The target is the bacterial outer membrane chaperone Skp.

Target sequence: MKHFSKFLLILFVFATSTSFAQTFKFGHINSQELIALMPDRDSAVLKMDKYGKQLQQDMDDIQAEFQTKMNIFQQKQATWTAVVLEDKQKELQQIQARFEAFQTNAQQEYQQMQQILFAPVYQKANETLIKIGKDNGYTYIFDVSTGSIPFFNEAQSTDVMPMAKTMLKIPADKKPMAIPSPADQAAAQGQTKATK

Starting minibinder sequence: MSRYRRAMRRLRRILSRVFGDDDDYDDDFVEYALEQLRKFGGEAYRFLKLVLRRLMKNDGDEEEKREVEKDLDEFKRELEELRREDRR

Predicted starting complex, target first:
Amino acid sequence: MKHFSKFLLILFVFATSTSFAQTFKFGHINSQELIALMPDRDSAVLKMDKYGKQLQQDMDDIQAEFQTKMNIFQQKQATWTAVVLEDKQKELQQIQARFEAFQTNAQQEYQQMQQILFAPVYQKANETLIKIGKDNGYTYIFDVSTGSIPFFNEAQSTDVMPMAKTMLKIPADKKPMAIPSPADQAAAQGQTKATK
Amino acid sequence: MSRYRRAMRRLRRILSRVFGDDDDYDDDFVEYALEQLRKFGGEAYRFLKLVLRRLMKNDGDEEEKREVEKDLDEFKRELEELRREDRR
């Protein structure tokens, strides 16, 4: 009787010691890599490209108007009265002022359009990761894209990229869309960035 | 129909007419774009009017331009009403 009772007590202690381990479930994701694969991002990039090209065309139109009016001025200024000459000089100054205002405003317009078109993409990715964490019992899902996490034990953290791609309906063979070069982006913002 | 849902419907129409690609504008997209526009405050209307003018500049359909401008004016009113509701 006493030996059997001691055996049951040892078994009970062993069983209870295993039940106190608190388990945390960690996941990680490269959010920039996920976003780069999203079809919604591809659509936003194409819309930004359309807008940037129209900004560049509008700037080119102002420059062409100035050049046309300057050529006429150079050809005809000797034939004009003082009043007409003054009016033509003011016209050229007004076109130049419009060009300078356009450059400033176009940069702000481009950035504002980026915010409108890309905010939905970022929010959709974020909500997908939140849903993964809630539905699968993750304590944390760390974003490793920014380098803010210099170390984590990969054996003790689950890469949630496959799950996120499934939920976002990203094809398994999807590759990132080509990103426009800095030169293309600078032209779309209404200025050529000088090398500095 | 709630004012928020009316604002979303109008924004969807404006985006579709300006950019095309009607399939890109599900409810989640339009909601997040609307919220981003609301962060612009009183400048949201001016920004969208500038976008409309720029992207439809070479469109030969003047009746469609007028219809989109009407949608934009109504969207302005919806945004102003939503801002008033937010001030509670």

All structures and binding changes described here are a computational model's predictions, not experimental observations.

The first step makes the swap R54I in the starting design, which serves as the reference until a variant outranks it. Binder R54, on helix 3, lies against the target's Y51, Q54, L55 and F102 and forms salt bridges with its D58 and E109. The variant is predicted to bind far worse, and the model cannot place it on Skp with confidence. A short, branched, uncharged isoleucine probably lacks both the reach and the charge that this acidic patch calls for.

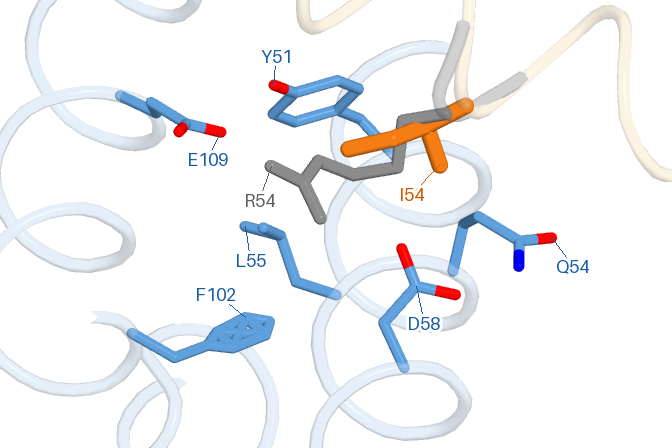
R54I overlaid on the reference pose, with the old side chain in gray, the new one in orange, and target Y51, Q54, L55, D58, F102 and E109 in blue. Dashes in these pictures mark polar contacts in a single prediction; the text goes by what most predictions agree on, which may be fewer bonds.

Step 2 is Q36F, on helix 2, where the glutamine hydrogen-bonds to target Q115 and rests against Q115, I116 and A119. The predicted effect is strongly negative, and no reliable binding arrangement emerges. Phenylalanine cannot keep the hydrogen bond, and its rigid ring may be too bulky for the space.

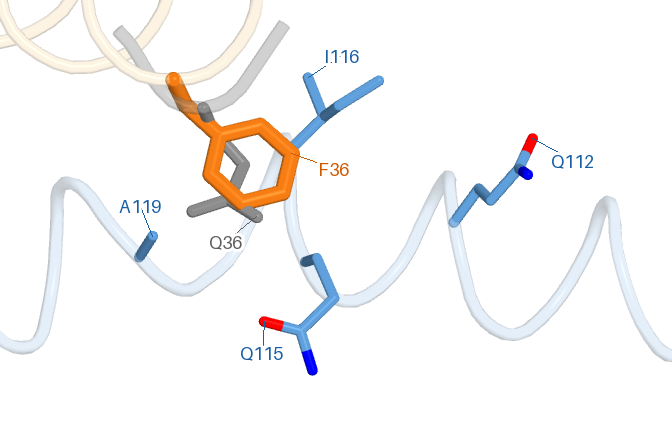
Q36F beside target Q112, Q115, I116 and A119.

Step 3, F47L, changes a helix 3 ring that touches target E109, Q112, M113 and I116. The variant scores far below the reference. Leucine keeps the other neighbors but no longer reaches I116. Elsewhere, binder Q36 stops packing against target Q115, binder F19 gains a backbone hydrogen bond to target K50, and binder D26 pairs with target K124 while nearing the like-charged D40. The ring's breadth seems to matter, since a smaller hydrophobic side chain covers less of this surface.

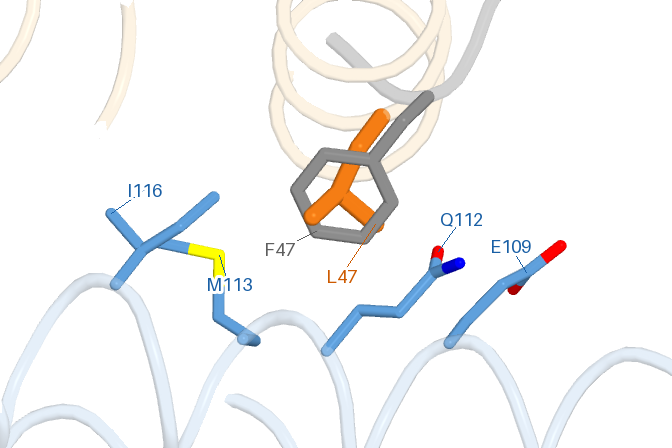
F47L with target E109, Q112, M113 and I116.

Step 4 combines R54Y and K57H on helix 3. In the reference, the arginine pairs with target D58 and E109, and the lysine with target D58 and D61. By the model, this variant is much less likely to bind, and its position on Skp is uncertain. Loss of positive charge opposite an acidic patch is a plausible cause, though this step cannot separate the two swaps.

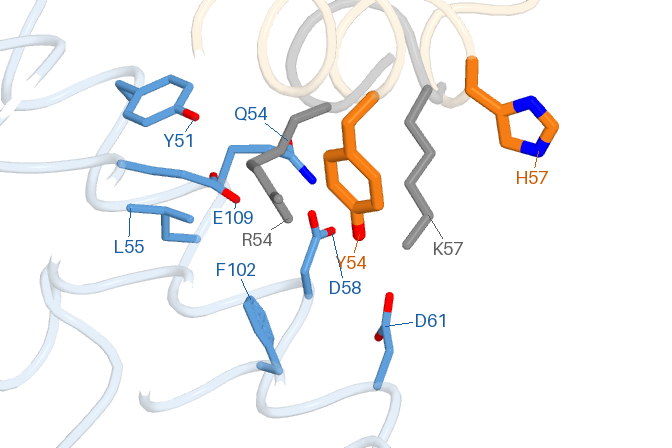
R54Y and K57H overlaid on the reference pose, near target Y51, Q54, D58, D61 and E109.

Step 5 makes F29V on helix 2, where the phenylalanine sits against target P120. Predicted binding is greatly reduced, leaving no trustworthy complex to inspect. Aromatic rings often stack well on proline, and valine is probably too short to do the same. Its branching near the backbone also suits a helix less well.

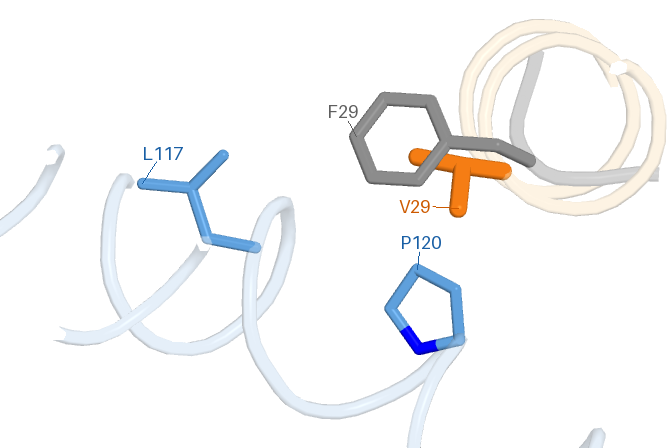
F29V next to target L117 and P120.

Step 6 pairs F19Y with L55V. Binder F19, on helix 1, contacts target K47, M113 and L117, while binder L55, on helix 3, contacts target K50, Y51 and Q54. The pair is predicted to bind much worse, and the model finds no convincing fit. The added hydroxyl may be unwelcome among nonpolar groups, or the shorter valine may leave a gap. Either or both could be responsible.

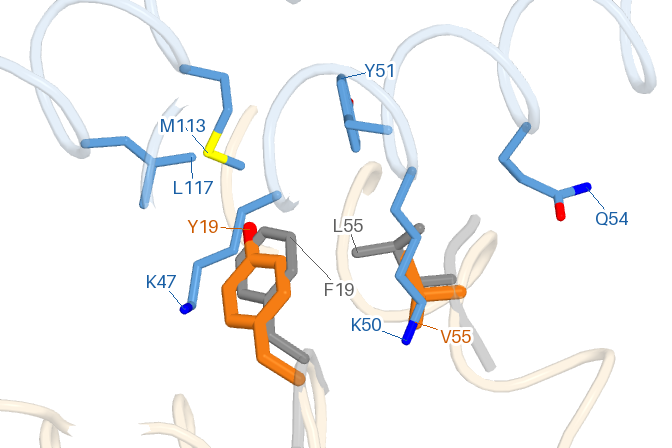
F19Y and L55V overlaid on the reference pose, with target K47, K50, Y51, Q54, M113 and L117.

Step 7 is L50R, at a helix 3 leucine that leans on target E109. The variant scores above the reference. Arginine keeps that contact and adds a salt bridge to E109, while binder D24 loses its hydrogen bond to target S43. Placing a positive charge opposite the glutamate plausibly helps, at least in this sequence. The L50R design becomes the reference.

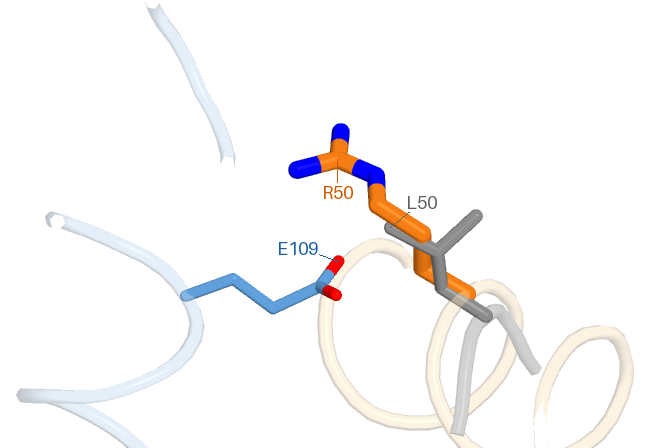
L50R facing target E109.

Step 8, F40S, alters a helix 2 residue that covers target Q112 and I116. The predicted effect is large and negative. Serine makes no lasting contact with Skp, and the surrounding interface shifts. Binder F19, D24 and Y32 lose interactions with target L117, K47 and Q123, respectively. Binder F29 picks up target L117, and binder D26 settles near target K124 and D40. The large ring may have been helping to seat helix 2.

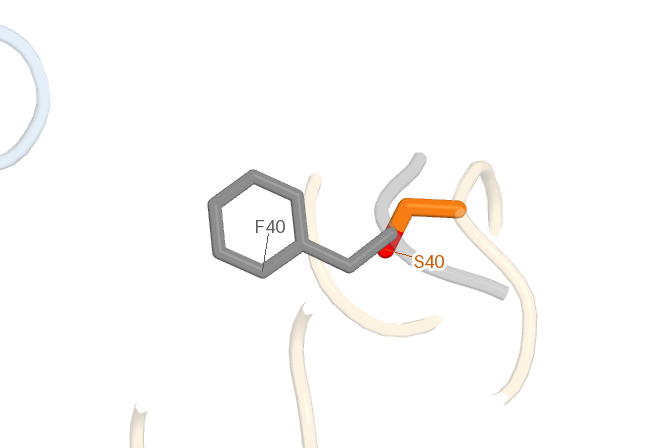
F40S with the reference binder overlaid on the new pose, and no target residue near enough to draw.

Step 9 makes F19Q alone, replacing the ring that lies among target K47, M113 and L117. The model rates this variant far less likely to bind and cannot settle on a placement for it. Both glutamine here and tyrosine in step 6 bring in a polar group, which suggests that the methionine, the leucine and the lysine's carbon chain prefer a wholly nonpolar partner.

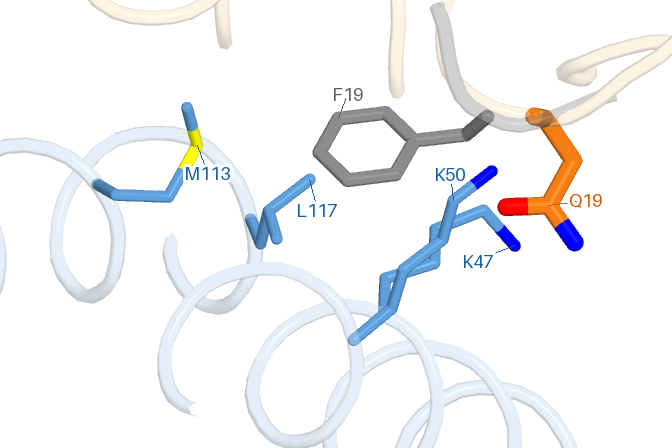
F19Q overlaid on the reference pose, among target K47, K50, M113 and L117.

Step 10 joins L37N and K39R on helix 2. Binder L37 touches target I116, whereas binder K39 has no regular partner on Skp. The variant scores far below the reference, with no dependable bound structure. Asparagine is the more natural suspect, because it removes a hydrophobic contact and is a poor helix former, but neither swap is tested alone.

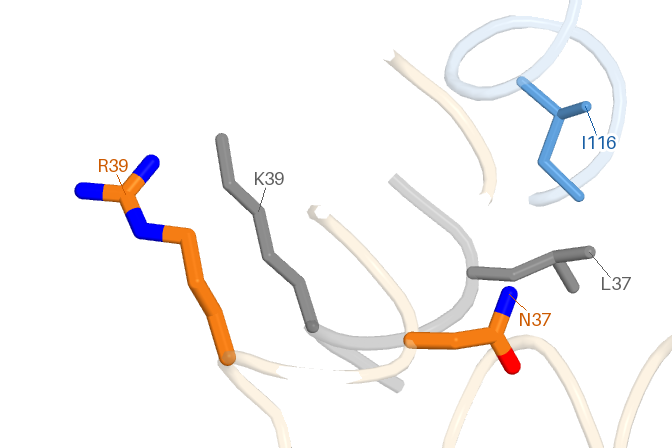
L37N and K39R with target I116.

Step 11 brings together D26F on helix 2 and L52I on helix 3. Neither original residue is in steady contact with the target. Predicted binding is improved. The new F26 only grazes target K47, and I52 has no consistent contact. Nearby, binder D23 gains a hydrogen bond to target S43, and binder Y25 spreads onto target D40 and S43. Binder D21 and D24 give up their salt bridges to target K47, and binder F19 leaves target L117. The benefit may therefore be indirect, through a resettling of the start of helix 2, and it cannot be assigned to either swap. Both are carried forward with L50R in the new reference.

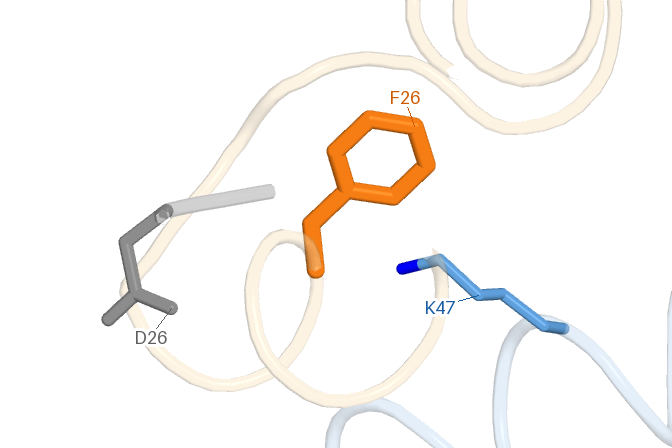
D26F near target K47, with the earlier binder overlaid on the new pose.

Step 12 applies Y25D and F26D. Binder Y25 now nestles among target D40, S43, A44, K47, L117, P120 and V121 and hydrogen-bonds to the backbone of L117, while binder F26 just brushes K47. The variant is predicted to bind worse. D25 makes only glancing contact with target D40, although D26 gains a hydrogen bond to target S43 and a salt bridge to K47. Binder D28 and F29 pick up target K124 and K47, respectively, and binder D23 loses its bond to S43. The new contacts probably fail to repay the loss of a well-enclosed tyrosine, though the swap at position 26 may contribute.

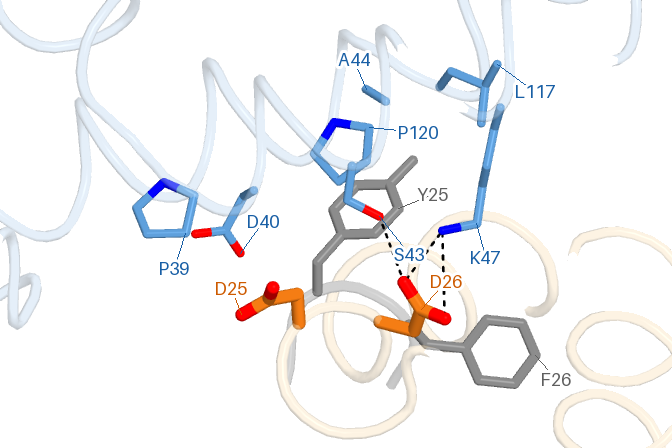
Y25D and F26D amid target P39, D40, S43, A44, K47, L117 and P120.

Step 13, R50L, restores the starting leucine where arginine forms a salt bridge with target E109. Predicted binding is essentially unchanged. Leucine rests against E109, and binder R54 trades packing against target D58 for packing against F102. The advantage of arginine in step 7 thus seems to depend on the rest of the sequence, in a way the contacts do not explain. The reference keeps R50.

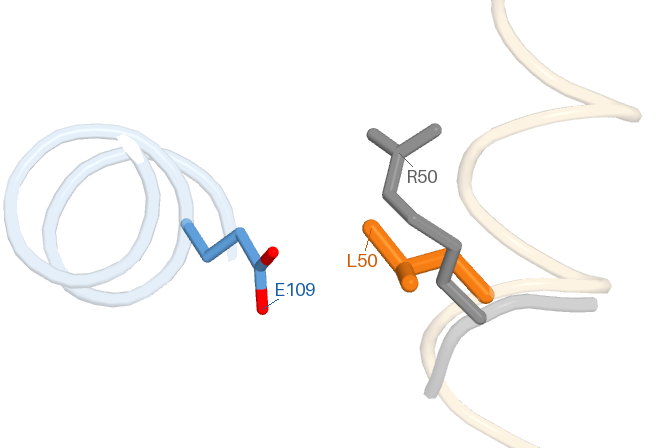
R50L opposite target E109.

Step 14 combines R50L with D23Q. Besides the arginine paired with target E109, it replaces a loop aspartate that hydrogen-bonds to target S43. The predicted effect is strongly negative, and the binder has no clear docking position. Since R50L alone makes little difference, the drop points to D23Q, by itself or in combination. The longer glutamine may fit poorly in the loop leading into helix 2.

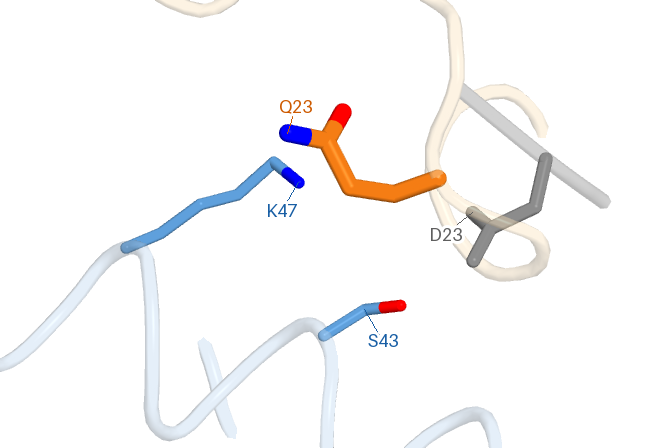
D23Q overlaid on the reference pose, beside target S43 and K47.

Step 15 makes Y32R and L55V. Binder Y32, on helix 2, lies across target I116, A119, P120 and Q123, and binder L55 meets target K50 and Y51. Predicted binding is sharply reduced. Arginine retains only P120 and Q123, and valine merely skims target Y51 and Q54. Binder K57 also loses its salt bridge to target D61, while binder N58 gains a hydrogen bond to target Q54. Thinner hydrophobic packing is a likely cause, but each swap's share is unknown.

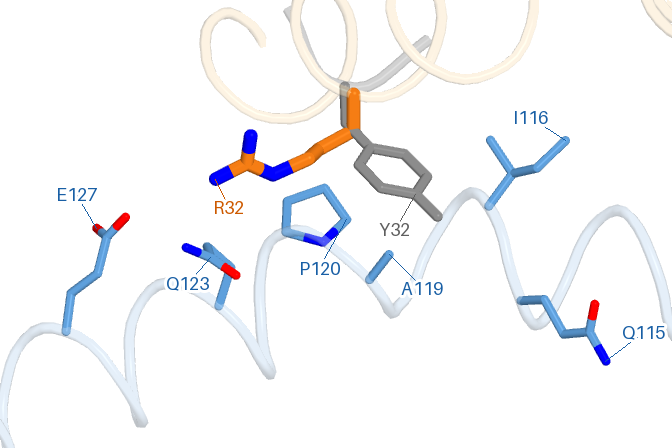
Y32R with target Q115, I116, A119, P120, Q123 and E127.

Step 16 puts V51W and R54Y into helix 3. The valine touches target Y51 and M113. The arginine runs along target Y51, Q54, L55 and D58, with a hydrogen bond to Y51 and salt bridges to D58 and E109. By the model, the variant is far less likely to bind. Tryptophan keeps the valine's partners, and tyrosine hydrogen-bonds to target D58 and the backbone of Q54 and L55, but the salt bridges are gone. Binder F19, F47 and L55 lose contact with target M113, E109 and K50, respectively, although F19 regains target L117 and binder D28 pairs with target K124. Lost charge would fit every replacement tried at position 54, and crowding by tryptophan may add to the cost.

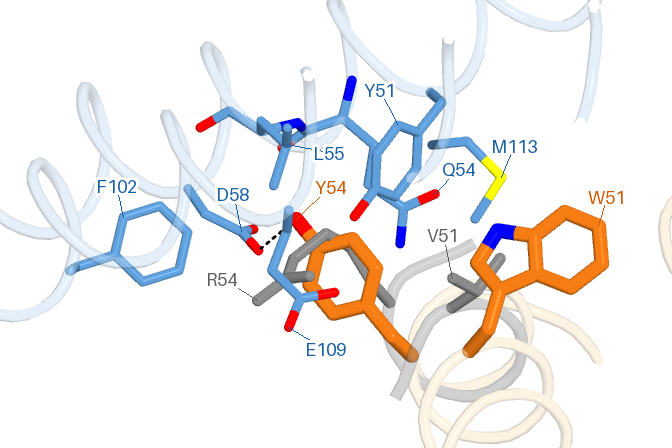
R54Y and V51W alongside target Y51, Q54, L55, D58, F102, E109 and M113.

Step 17 tests K57H alone, at the lysine that pairs with target D58 and D61. The variant scores about level with the reference. Histidine hydrogen-bonds to D58, and binder R54 shifts its packing from target D58 to F102. The lysine's salt bridges appear replaceable, which suggests that R54Y drives the loss in step 4, although the reference has changed since then. K57 stays.

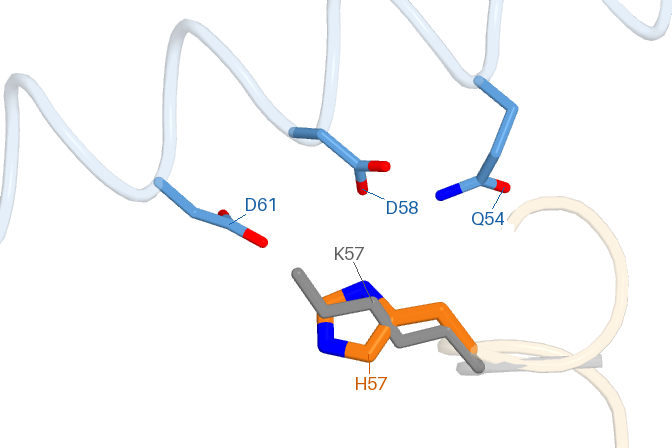
K57H near target Q54, D58 and D61.

Step 18 is D23S, at the loop aspartate that hydrogen-bonds to target S43. The predicted effect is about neutral, so D23 is retained. Serine touches S43 only lightly, implying that neither the hydrogen bond nor the negative charge is essential. The drop in step 14 therefore more likely reflects glutamine's size or backbone preferences, or its pairing with R50L.

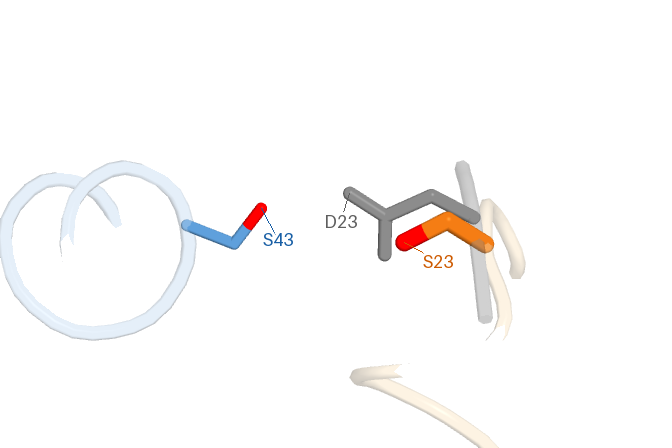
D23S beside target S43.

The best design overall is the reference from step 11, which carries D26F, L50R and L52I. It is predicted to bind far better than the starting design, and its interface is modelled with confidence.

Final sequence: MSRYRRAMRRLRRILSRVFGDDDDYFDDFVEYALEQLRKFGGEAYRFLKRVIRRLMKNDGDEEEKREVEKDLDEFKRELEELRREDRR

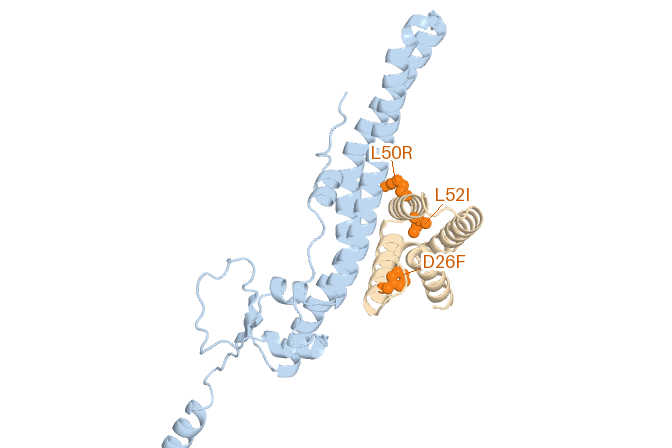
The whole final complex, with Skp in pale blue, the binder in pale orange, and the side chains changed by D26F, L50R and L52I as orange spheres.

The predictions favor a binder that covers Skp's nonpolar stretch of M113, I116, L117 and P120 with large aromatic side chains: phenylalanine at binder positions 19, 29 and 47, and tyrosine at 25 and 32. Single swaps support the phenylalanines, while the case for the tyrosines, and for aliphatic V51 and L55 against target Y51, rests on contacts and paired swaps. Binder Q36, F40 and probably L37 are also worth keeping, since replacing them costs predicted binding in earlier references, even though they are not among the final design's steady contacts.

At the acidic patch, the model favors arginine at binder position 54, where it can pack against target Y51 and pair with both D58 and E109. Other binder positions are more tolerant: in the final design, 50 accepts arginine or leucine, 57 lysine or histidine, and 23 aspartate or serine. Binder F26 and I52 are favored as a pair, despite little direct contact with the target.

The changes to avoid, by these predictions, are shrinking the interface aromatics or making them polar, removing the charge at binder position 54, putting a bulky ring at 36, and placing glutamine at 23, at least alongside leucine at 50.